Mutating an antibody against an Fe/B12 periplasmic-binding domain-containing protein

The starting design is an antibody Fv that sits against the strands and an adjoining loop of its target, an Fe/B12 periplasmic-binding domain-containing protein from Alphaproteobacteria. All structures and binding outcomes here are computer predictions, not measurements.

Target: MPDATYVAFVPNGMSAKLRNVLQQEDTGAITWRERKVMFGSEFYFSGPPKLARATHAYVSQWVVGH

Starting design: VH: QVQLVESGPGRVKPSQTLSLTCTVSGDSISSGRHTWNWIRQPAGKELEWIGRIYANGNTLYNPSLKSRVTISVDRSKNEFSLTLNSVTAADTAVYFCGRALGSKGLDYWGQGTLVTVSS VL: AIQMTQSPSTLSASVGDRVTITCRASQDVNDYVAWYQQKPGKAPKLLIYDATSLESGVPTRFSGSGSGTEFTLTISSLQPDDFASYYCQQDYDVPTFGRGTKVEIK

Modelled complex:
Amino acid sequence: MPDATYVAFVPNGMSAKLRNVLQQEDTGAITWRERKVMFGSEFYFSGPPKLARATHAYVSQWVVGH
Amino acid sequence: QVQLVESGPGRVKPSQTLSLTCTVSGDSISSGRHTWNWIRQPAGKELEWIGRIYANGNTLYNPSLKSRVTISVDRSKNEFSLTLNSVTAADTAVYFCGRALGSKGLDYWGQGTLVTVSS
Amino acid sequence: AIQMTQSPSTLSASVGDRVTITCRASQDVNDYVAWYQQKPGKAPKLLIYDATSLESGVPTRFSGSGSGTEFTLTISSLQPDDFASYYCQQDYDVPTFGRGTKVEIK
Repeated sequence: MPDATYVAFVPNGMSAKLRNVLQQEDTGAITWRERKVMFGSEFYFSGPPKLARATHAYVSQWVVGH
Repeated sequence: QVQLVESGPGRVKPSQTLSLTCTVSGDSISSGRHTWNWIRQPAGKELEWIGRIYANGNTLYNPSLKSRVTISVDRSKNEFSLTLNSVTAADTAVYFCGRALGSKGLDYWGQGTLVTVSS
Repeated sequence: AIQMTQSPSTLSASVGDRVTITCRASQDVNDYVAWYQQKPGKAPKLLIYDATSLESGVPTRFSGSGSGTEFTLTISSLQPDDFASYYCQQDYDVPTFGRGTKVEIK
């Protein structure tokens, strides 16, 4: 299956924590990039569709839960 | 196959609240693949981005409008909505909803709905 | 906010002409620029994204170039369907659009 890309908004402060984790961890088949936007960042997760969706869901829940 | 359709009243009185809904078919707002945007265009003028909402419910607003703007999503209906408070004649415009994937621009737009602010 | 200064505002051209439209950003926007075509009474249609990438279904006579602060949209051989208004848009920060270029028949 072709790769899929998912986007999550992550507020300032939380974005720094997520960036540090992603830079230090082996993300396997997931590639990621960050784009700075007003009051936070957009994080893009690309890879196998199920895995990319799961990564996005995990990050989204983490952001909502603080 | 992706289609976006704006709906709402065509006329709003000054100082009242403008409310619009975008109904999305052929794609899911909850998927997290795209952002969901509102854009407006006054007659004969440039396009102005109003704001966007992400699948996780977060929003970003144009700073020039953010004190008056709310964007929300109804996942069960696959819709997202715009509320703009305290309108004036300067808010008269065609309002579009649009889908984007980050910096890749707005690849699907609604046909637009004219909202006139007048007494 | 980042200003997108688009020129010219109006351009008269004939079928077959090479048309070039420019946008200058008030600061470095990387390659986060899109180009749109809009016909009267219609929504804009995406032509180019990421400054140089052609959107699916858009004719190859359309091309985009530039990075940083200066961007161009080129139509290599103007066709009757290409008479319209064109807008650039940056999405590096709060999205902003150029004022548009109307391409009209000479």

Numbering runs sequentially along each chain. Heavy-chain G32 pairs backbone to backbone with target V7, while heavy-chain Y54, N58 and L60 surround target F9. Salt bridges join heavy-chain R52 to target E42 and light-chain D91 to target R35. The target's loop residue M38 rests against heavy-chain P63 and light-chain V94. Each mutant is made from the best design so far and compared with it.

1. What does heavy-chain Y54R do, replacing a CDR-H2 tyrosine that lies against target F9 and E42 and hydrogen-bonds to the latter? Predicted affinity decreases, so we keep the starting design. The mutant cannot be placed reliably on the target. Arginine might pair with glutamate, but probably cannot stand in for the ring.

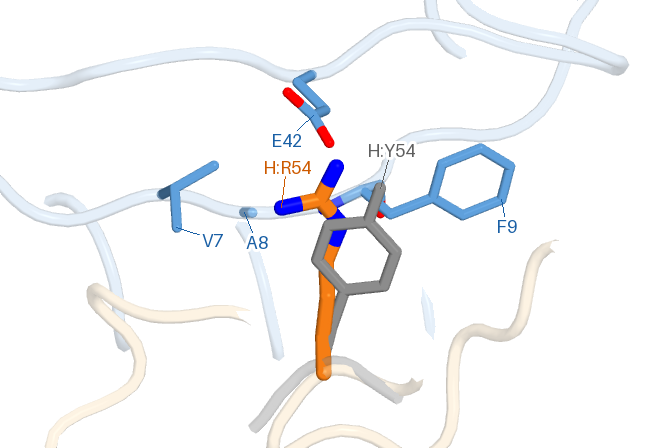
Heavy-chain Y54R overlaid on the earlier pose, with the old side chain gray, the new one orange, and target V7, A8, F9 and E42 blue. Throughout, dashed lines are the polar contacts of just the one model drawn; the description keeps to bonds found in a majority of the models.

2. Heavy-chain N58, in the same loop, touches target F9, so what follows from N58F? Predicted affinity increases greatly, and this becomes the best design so far. The phenylalanine reaches target F9, P11 and the helix residue V63. Some hydrogen bonds shift elsewhere, but covering this nonpolar patch is the likely source of the gain.

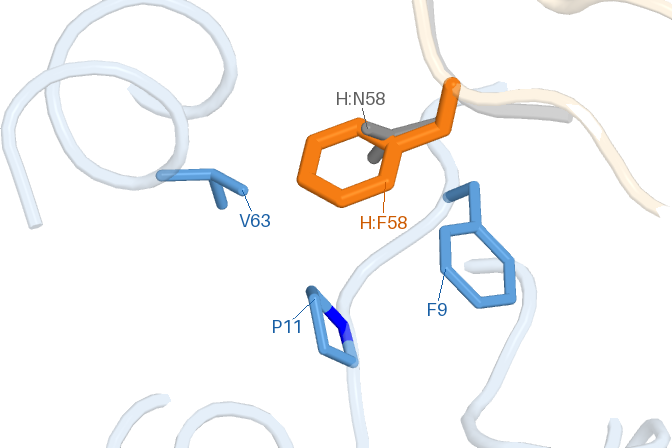
Heavy-chain N58F beside target F9, P11 and V63.

3. Does charge matter at heavy-chain R33, which leans on target Y6 from CDR-H1, if we reverse it with R33E? Predicted affinity is essentially unchanged, and the mutant is set aside. Glutamate also lies against target Y6, suggesting that this contact needs no particular charge.

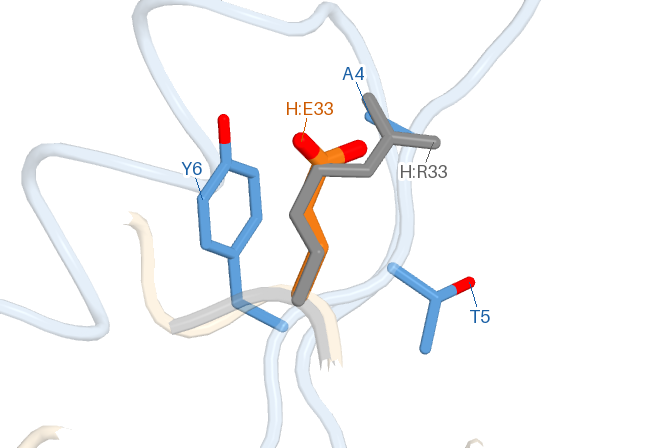
Heavy-chain R33E beside target A4, T5 and Y6.

4. In CDR-H3, heavy-chain L101 rests on target Y44. How does L101N fare? Predicted affinity decreases, and leucine stays. The asparagine finds no lasting contact, probably because a small polar amide suits the aromatic surface less well.

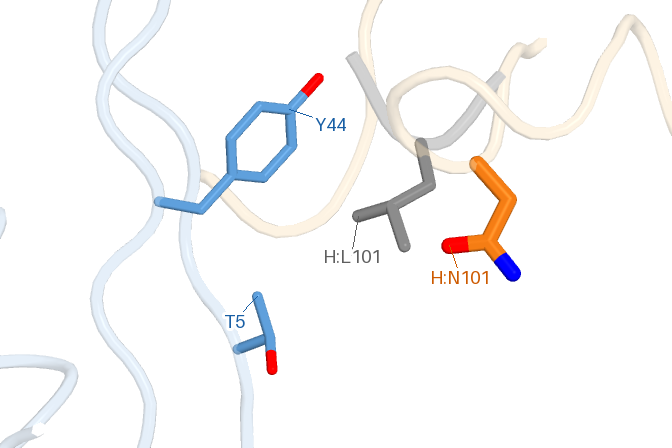
Heavy-chain L101N with target T5 and Y44.

5. What if heavy-chain Y54V puts valine in place of the tyrosine that meets target F9 and E42? There is a large decrease in predicted affinity, so tyrosine remains. Again no dependable pose emerges. Nonpolar character alone seems insufficient, as valine lacks both the ring's reach and its hydroxyl.

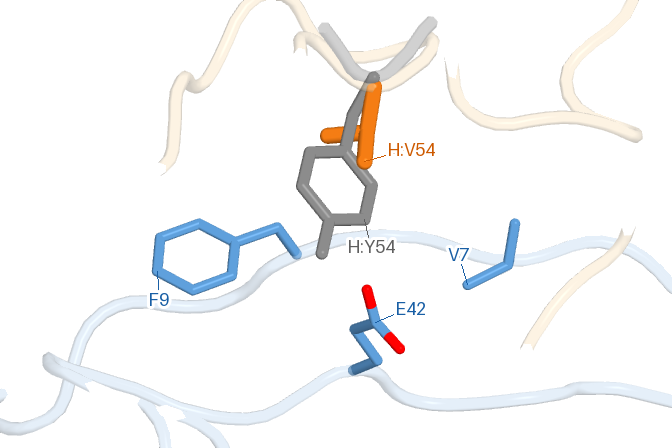
Heavy-chain Y54V with target V7, F9 and E42.

6. Heavy-chain R33 contacts target Y6, and light-chain D50 in CDR-L2 only grazes target R35. What comes of heavy-chain R33K + light-chain D50F? Predicted affinity decreases, and neither is kept. Lysine still meets target Y6 and phenylalanine settles against target R35, but the backbone bond between heavy-chain G32 and target V7 disappears. That loss may outweigh the added contacts, though we cannot assign it to either mutation.

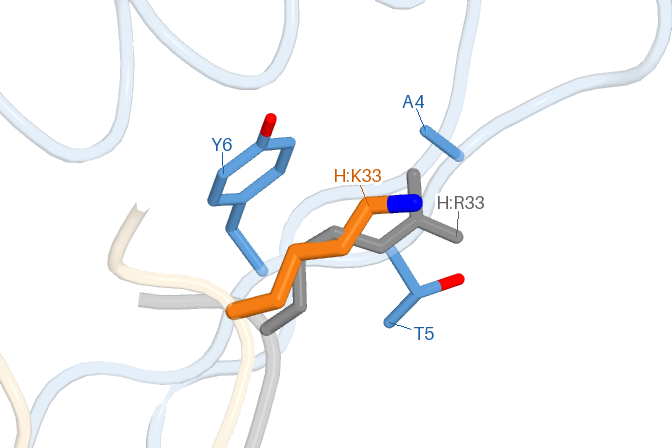
Heavy-chain R33K near target A4, T5 and Y6.

7. What about light-chain N30D + V94P, where N30 in CDR-L1 has no regular partner and V94 in CDR-L3 touches target M38? Predicted affinity increases, and both are carried forward. The aspartate remains unengaged, while proline keeps the contact with target M38. Elsewhere, light-chain D91 gains a backbone hydrogen bond with target R35 and heavy-chain L101 reaches target V7, although heavy-chain S103 loses its hydrogen bonds to target E42 and Y44. Proline may stiffen the loop in a useful shape, but neither mutation is tested alone.

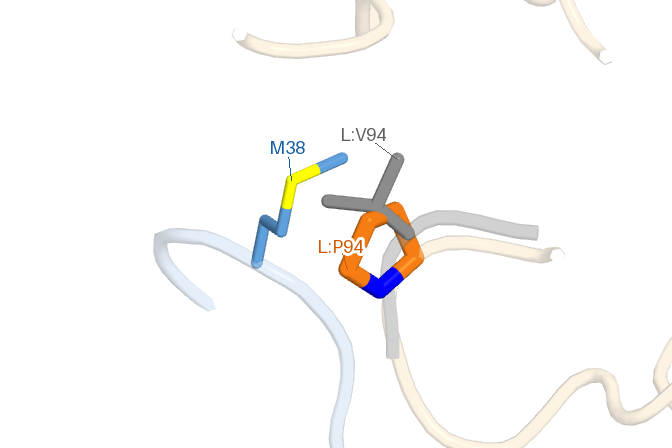
Light-chain V94P beside target M38.

8. Heavy-chain R52 in CDR-H2 pairs with target E42 but also sits near the positive target R35. Which way does R52G tip the balance? Predicted affinity decreases, and we retain arginine. Glycine makes no persistent contact, and heavy-chain L60 parts from target V37. The salt bridge and the arginine's bulk appear worth more than any relief from repulsion.

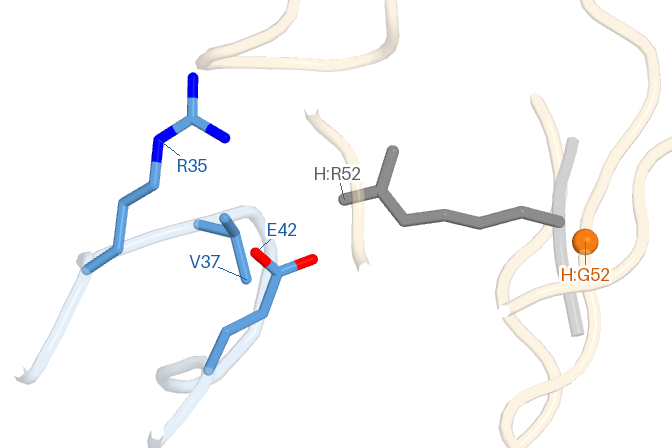
Heavy-chain R52G with target R35, V37 and E42.

9. How does light-chain P94L change things, with leucine replacing the proline against target M38? Predicted affinity decreases sharply, so proline stays. Leucine still touches that methionine, but heavy-chain W49 and L60 no longer do. A larger side chain or a looser loop may disturb the pocket that both chains form around it.

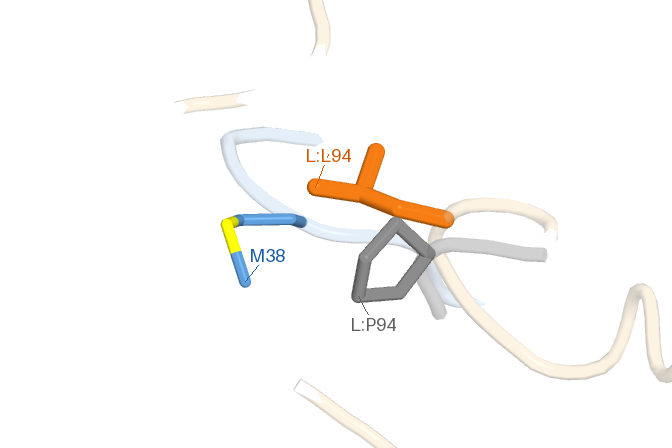
Light-chain P94L beside target M38.

10. What should we expect of heavy-chain Y54R + light-chain D91T, changing both the tyrosine on target F9 and E42 and the CDR-L3 aspartate paired with target R35? The decrease in predicted affinity is large, and the pair is dropped. The pose is too uncertain for us to read contacts. Heavy-chain Y54R is a likely contributor, given its effect alone.

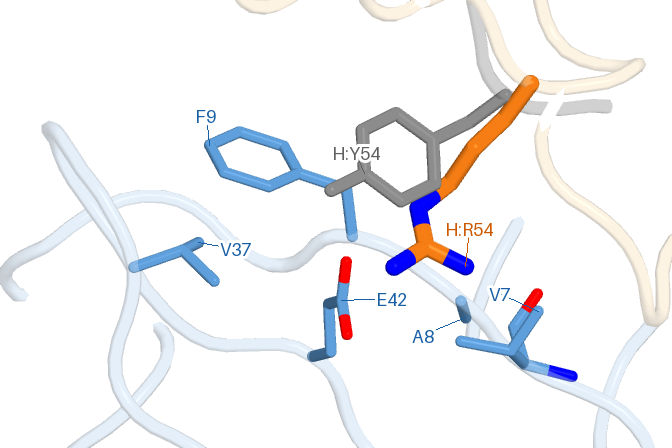
Heavy-chain Y54R overlaid on the earlier pose, with target V7, A8, F9, V37 and E42.

11. And light-chain D91T by itself, given that the aspartate holds target R35 through a salt bridge and a backbone hydrogen bond? Predicted affinity stays about level, leaving the best design so far in place. Threonine keeps the backbone bond without the salt bridge. That charge pair seems dispensable, which points further toward the tyrosine's loss in the previous mutant.

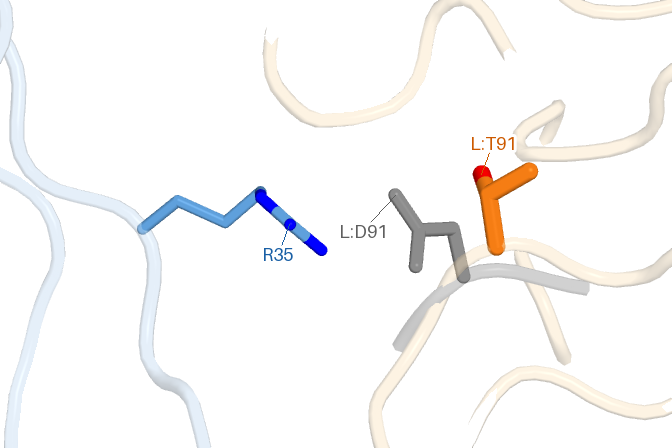
Light-chain D91T beside target R35.

12. Heavy-chain G102 in CDR-H3 skims target R35, E42 and Y44, while light-chain D91 pairs with target R35. Where does heavy-chain G102N + light-chain D91E take us? Predicted affinity decreases, and both are discarded. Asparagine hydrogen-bonds to target R33 and meets target Y44, which heavy-chain L101 leaves. Glutamate keeps only the backbone bond to target R35, and light-chain Y32 loses contact with that arginine. Crowding by either larger side chain could be responsible.

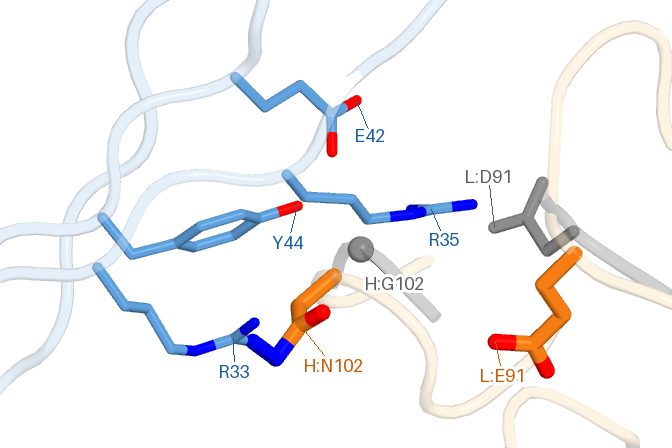
Heavy-chain G102N + light-chain D91E with target R33, R35, E42 and Y44.

13. What happens with heavy-chain F58I + light-chain D93E? The phenylalanine covers target F9, P11 and V63, while the CDR-L3 aspartate touches target V37 and M38 and hydrogen-bonds to the latter's backbone. Predicted affinity decreases steeply, and neither is adopted. Isoleucine reaches only target F9, and glutamate touches only target M38, without the hydrogen bond. Both seem to fit less well, so the cost may be shared.

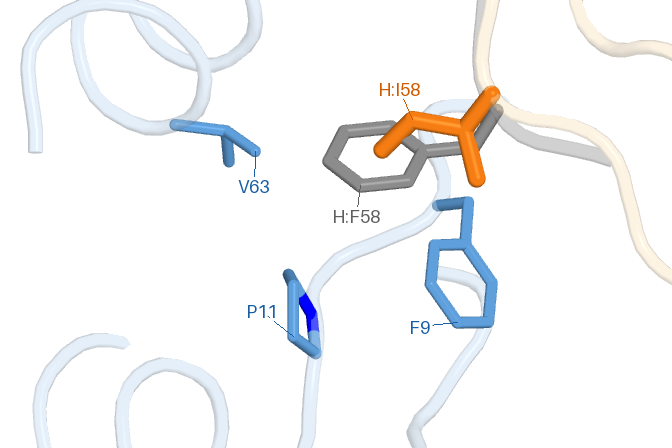
Heavy-chain F58I with target F9, P11 and V63.

14. Heavy-chain R33 now contacts target A4 and Y6, and light-chain Y92 in CDR-L3 brushes target R35 and K36. What does heavy-chain R33E + light-chain Y92S bring? Predicted affinity increases, making this the best design so far. Glutamate stays on target Y6, serine scarcely reaches target R35, and heavy-chain N56 gains contact with target S60 as other packing is lost. These contacts do not clearly explain the gain. Heavy-chain R33E alone is neutral in an earlier design, so the serine or the combination may matter.

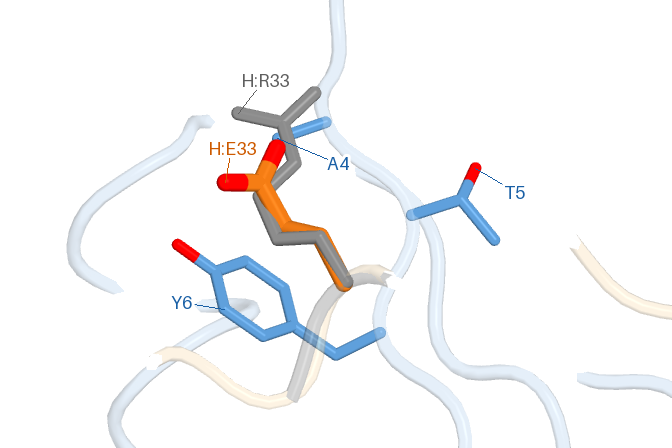
Heavy-chain R33E near target A4, T5 and Y6.

15. How does heavy-chain R52G behave in this setting, where the arginine still pairs with target E42 close to target R35? Predicted affinity decreases greatly, and the mutation is rejected. Glycine again has no stable partner, and neighboring contacts with target V37 and R35 fall away. The arginine probably supports the surrounding interface as well as supplying a salt bridge.

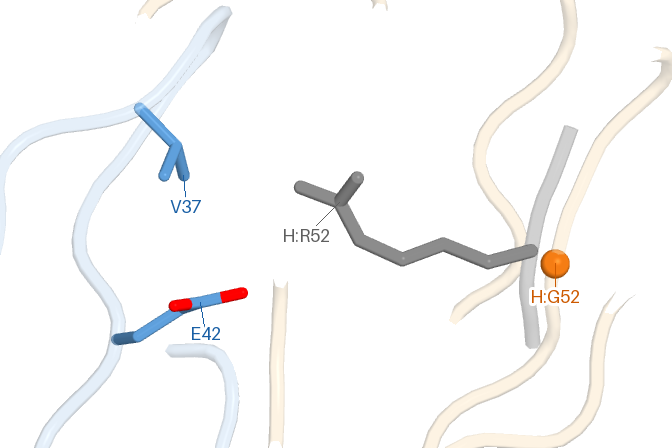
Heavy-chain R52G with target V37 and E42.

The best design overall carries heavy-chain R33E + N58F and light-chain N30D + Y92S + V94P. Its predicted affinity is far above that of the start, and its interface is modelled with confidence.

Final design: VH: QVQLVESGPGRVKPSQTLSLTCTVSGDSISSGEHTWNWIRQPAGKELEWIGRIYANGFTLYNPSLKSRVTISVDRSKNEFSLTLNSVTAADTAVYFCGRALGSKGLDYWGQGTLVTVSS VL: AIQMTQSPSTLSASVGDRVTITCRASQDVDDYVAWYQQKPGKAPKLLIYDATSLESGVPTRFSGSGSGTEFTLTISSLQPDDFASYYCQQDSDPPTFGRGTKVEIK

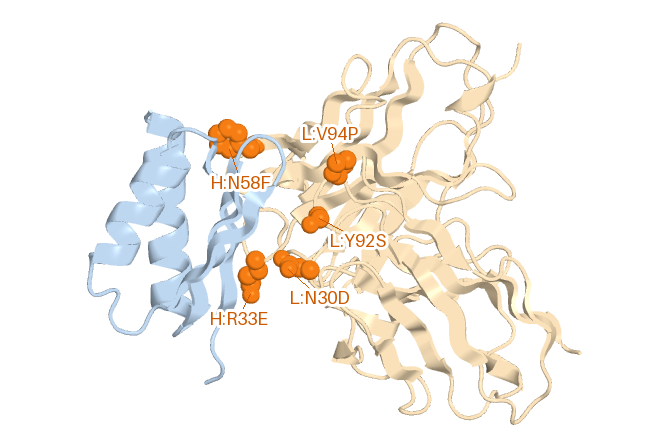
The final complex, with the target pale blue, the binder pale orange, and side chains that differ from the start as orange spheres.

So what does this target want from a binder? The predictions favor aromatic rings around target F9: tyrosine at heavy-chain 54, which also hydrogen-bonds to target E42, and phenylalanine at heavy-chain 58, which extends to target P11 and V63. They favor arginine at heavy-chain 52 to pair with target E42, nonpolar leucine at heavy-chain 101, and compact proline at light-chain 94 beside target M38. Charge seems to matter little at heavy-chain 33 or light-chain 91.

The predictions argue against removing those rings or that arginine, putting asparagine at heavy-chain 101, or placing leucine at light-chain 94. More tentatively, since the evidence comes from paired mutations, they favor preserving the backbone bond to target V7 and avoiding longer side chains at heavy-chain 102 and light-chain 91 and 93.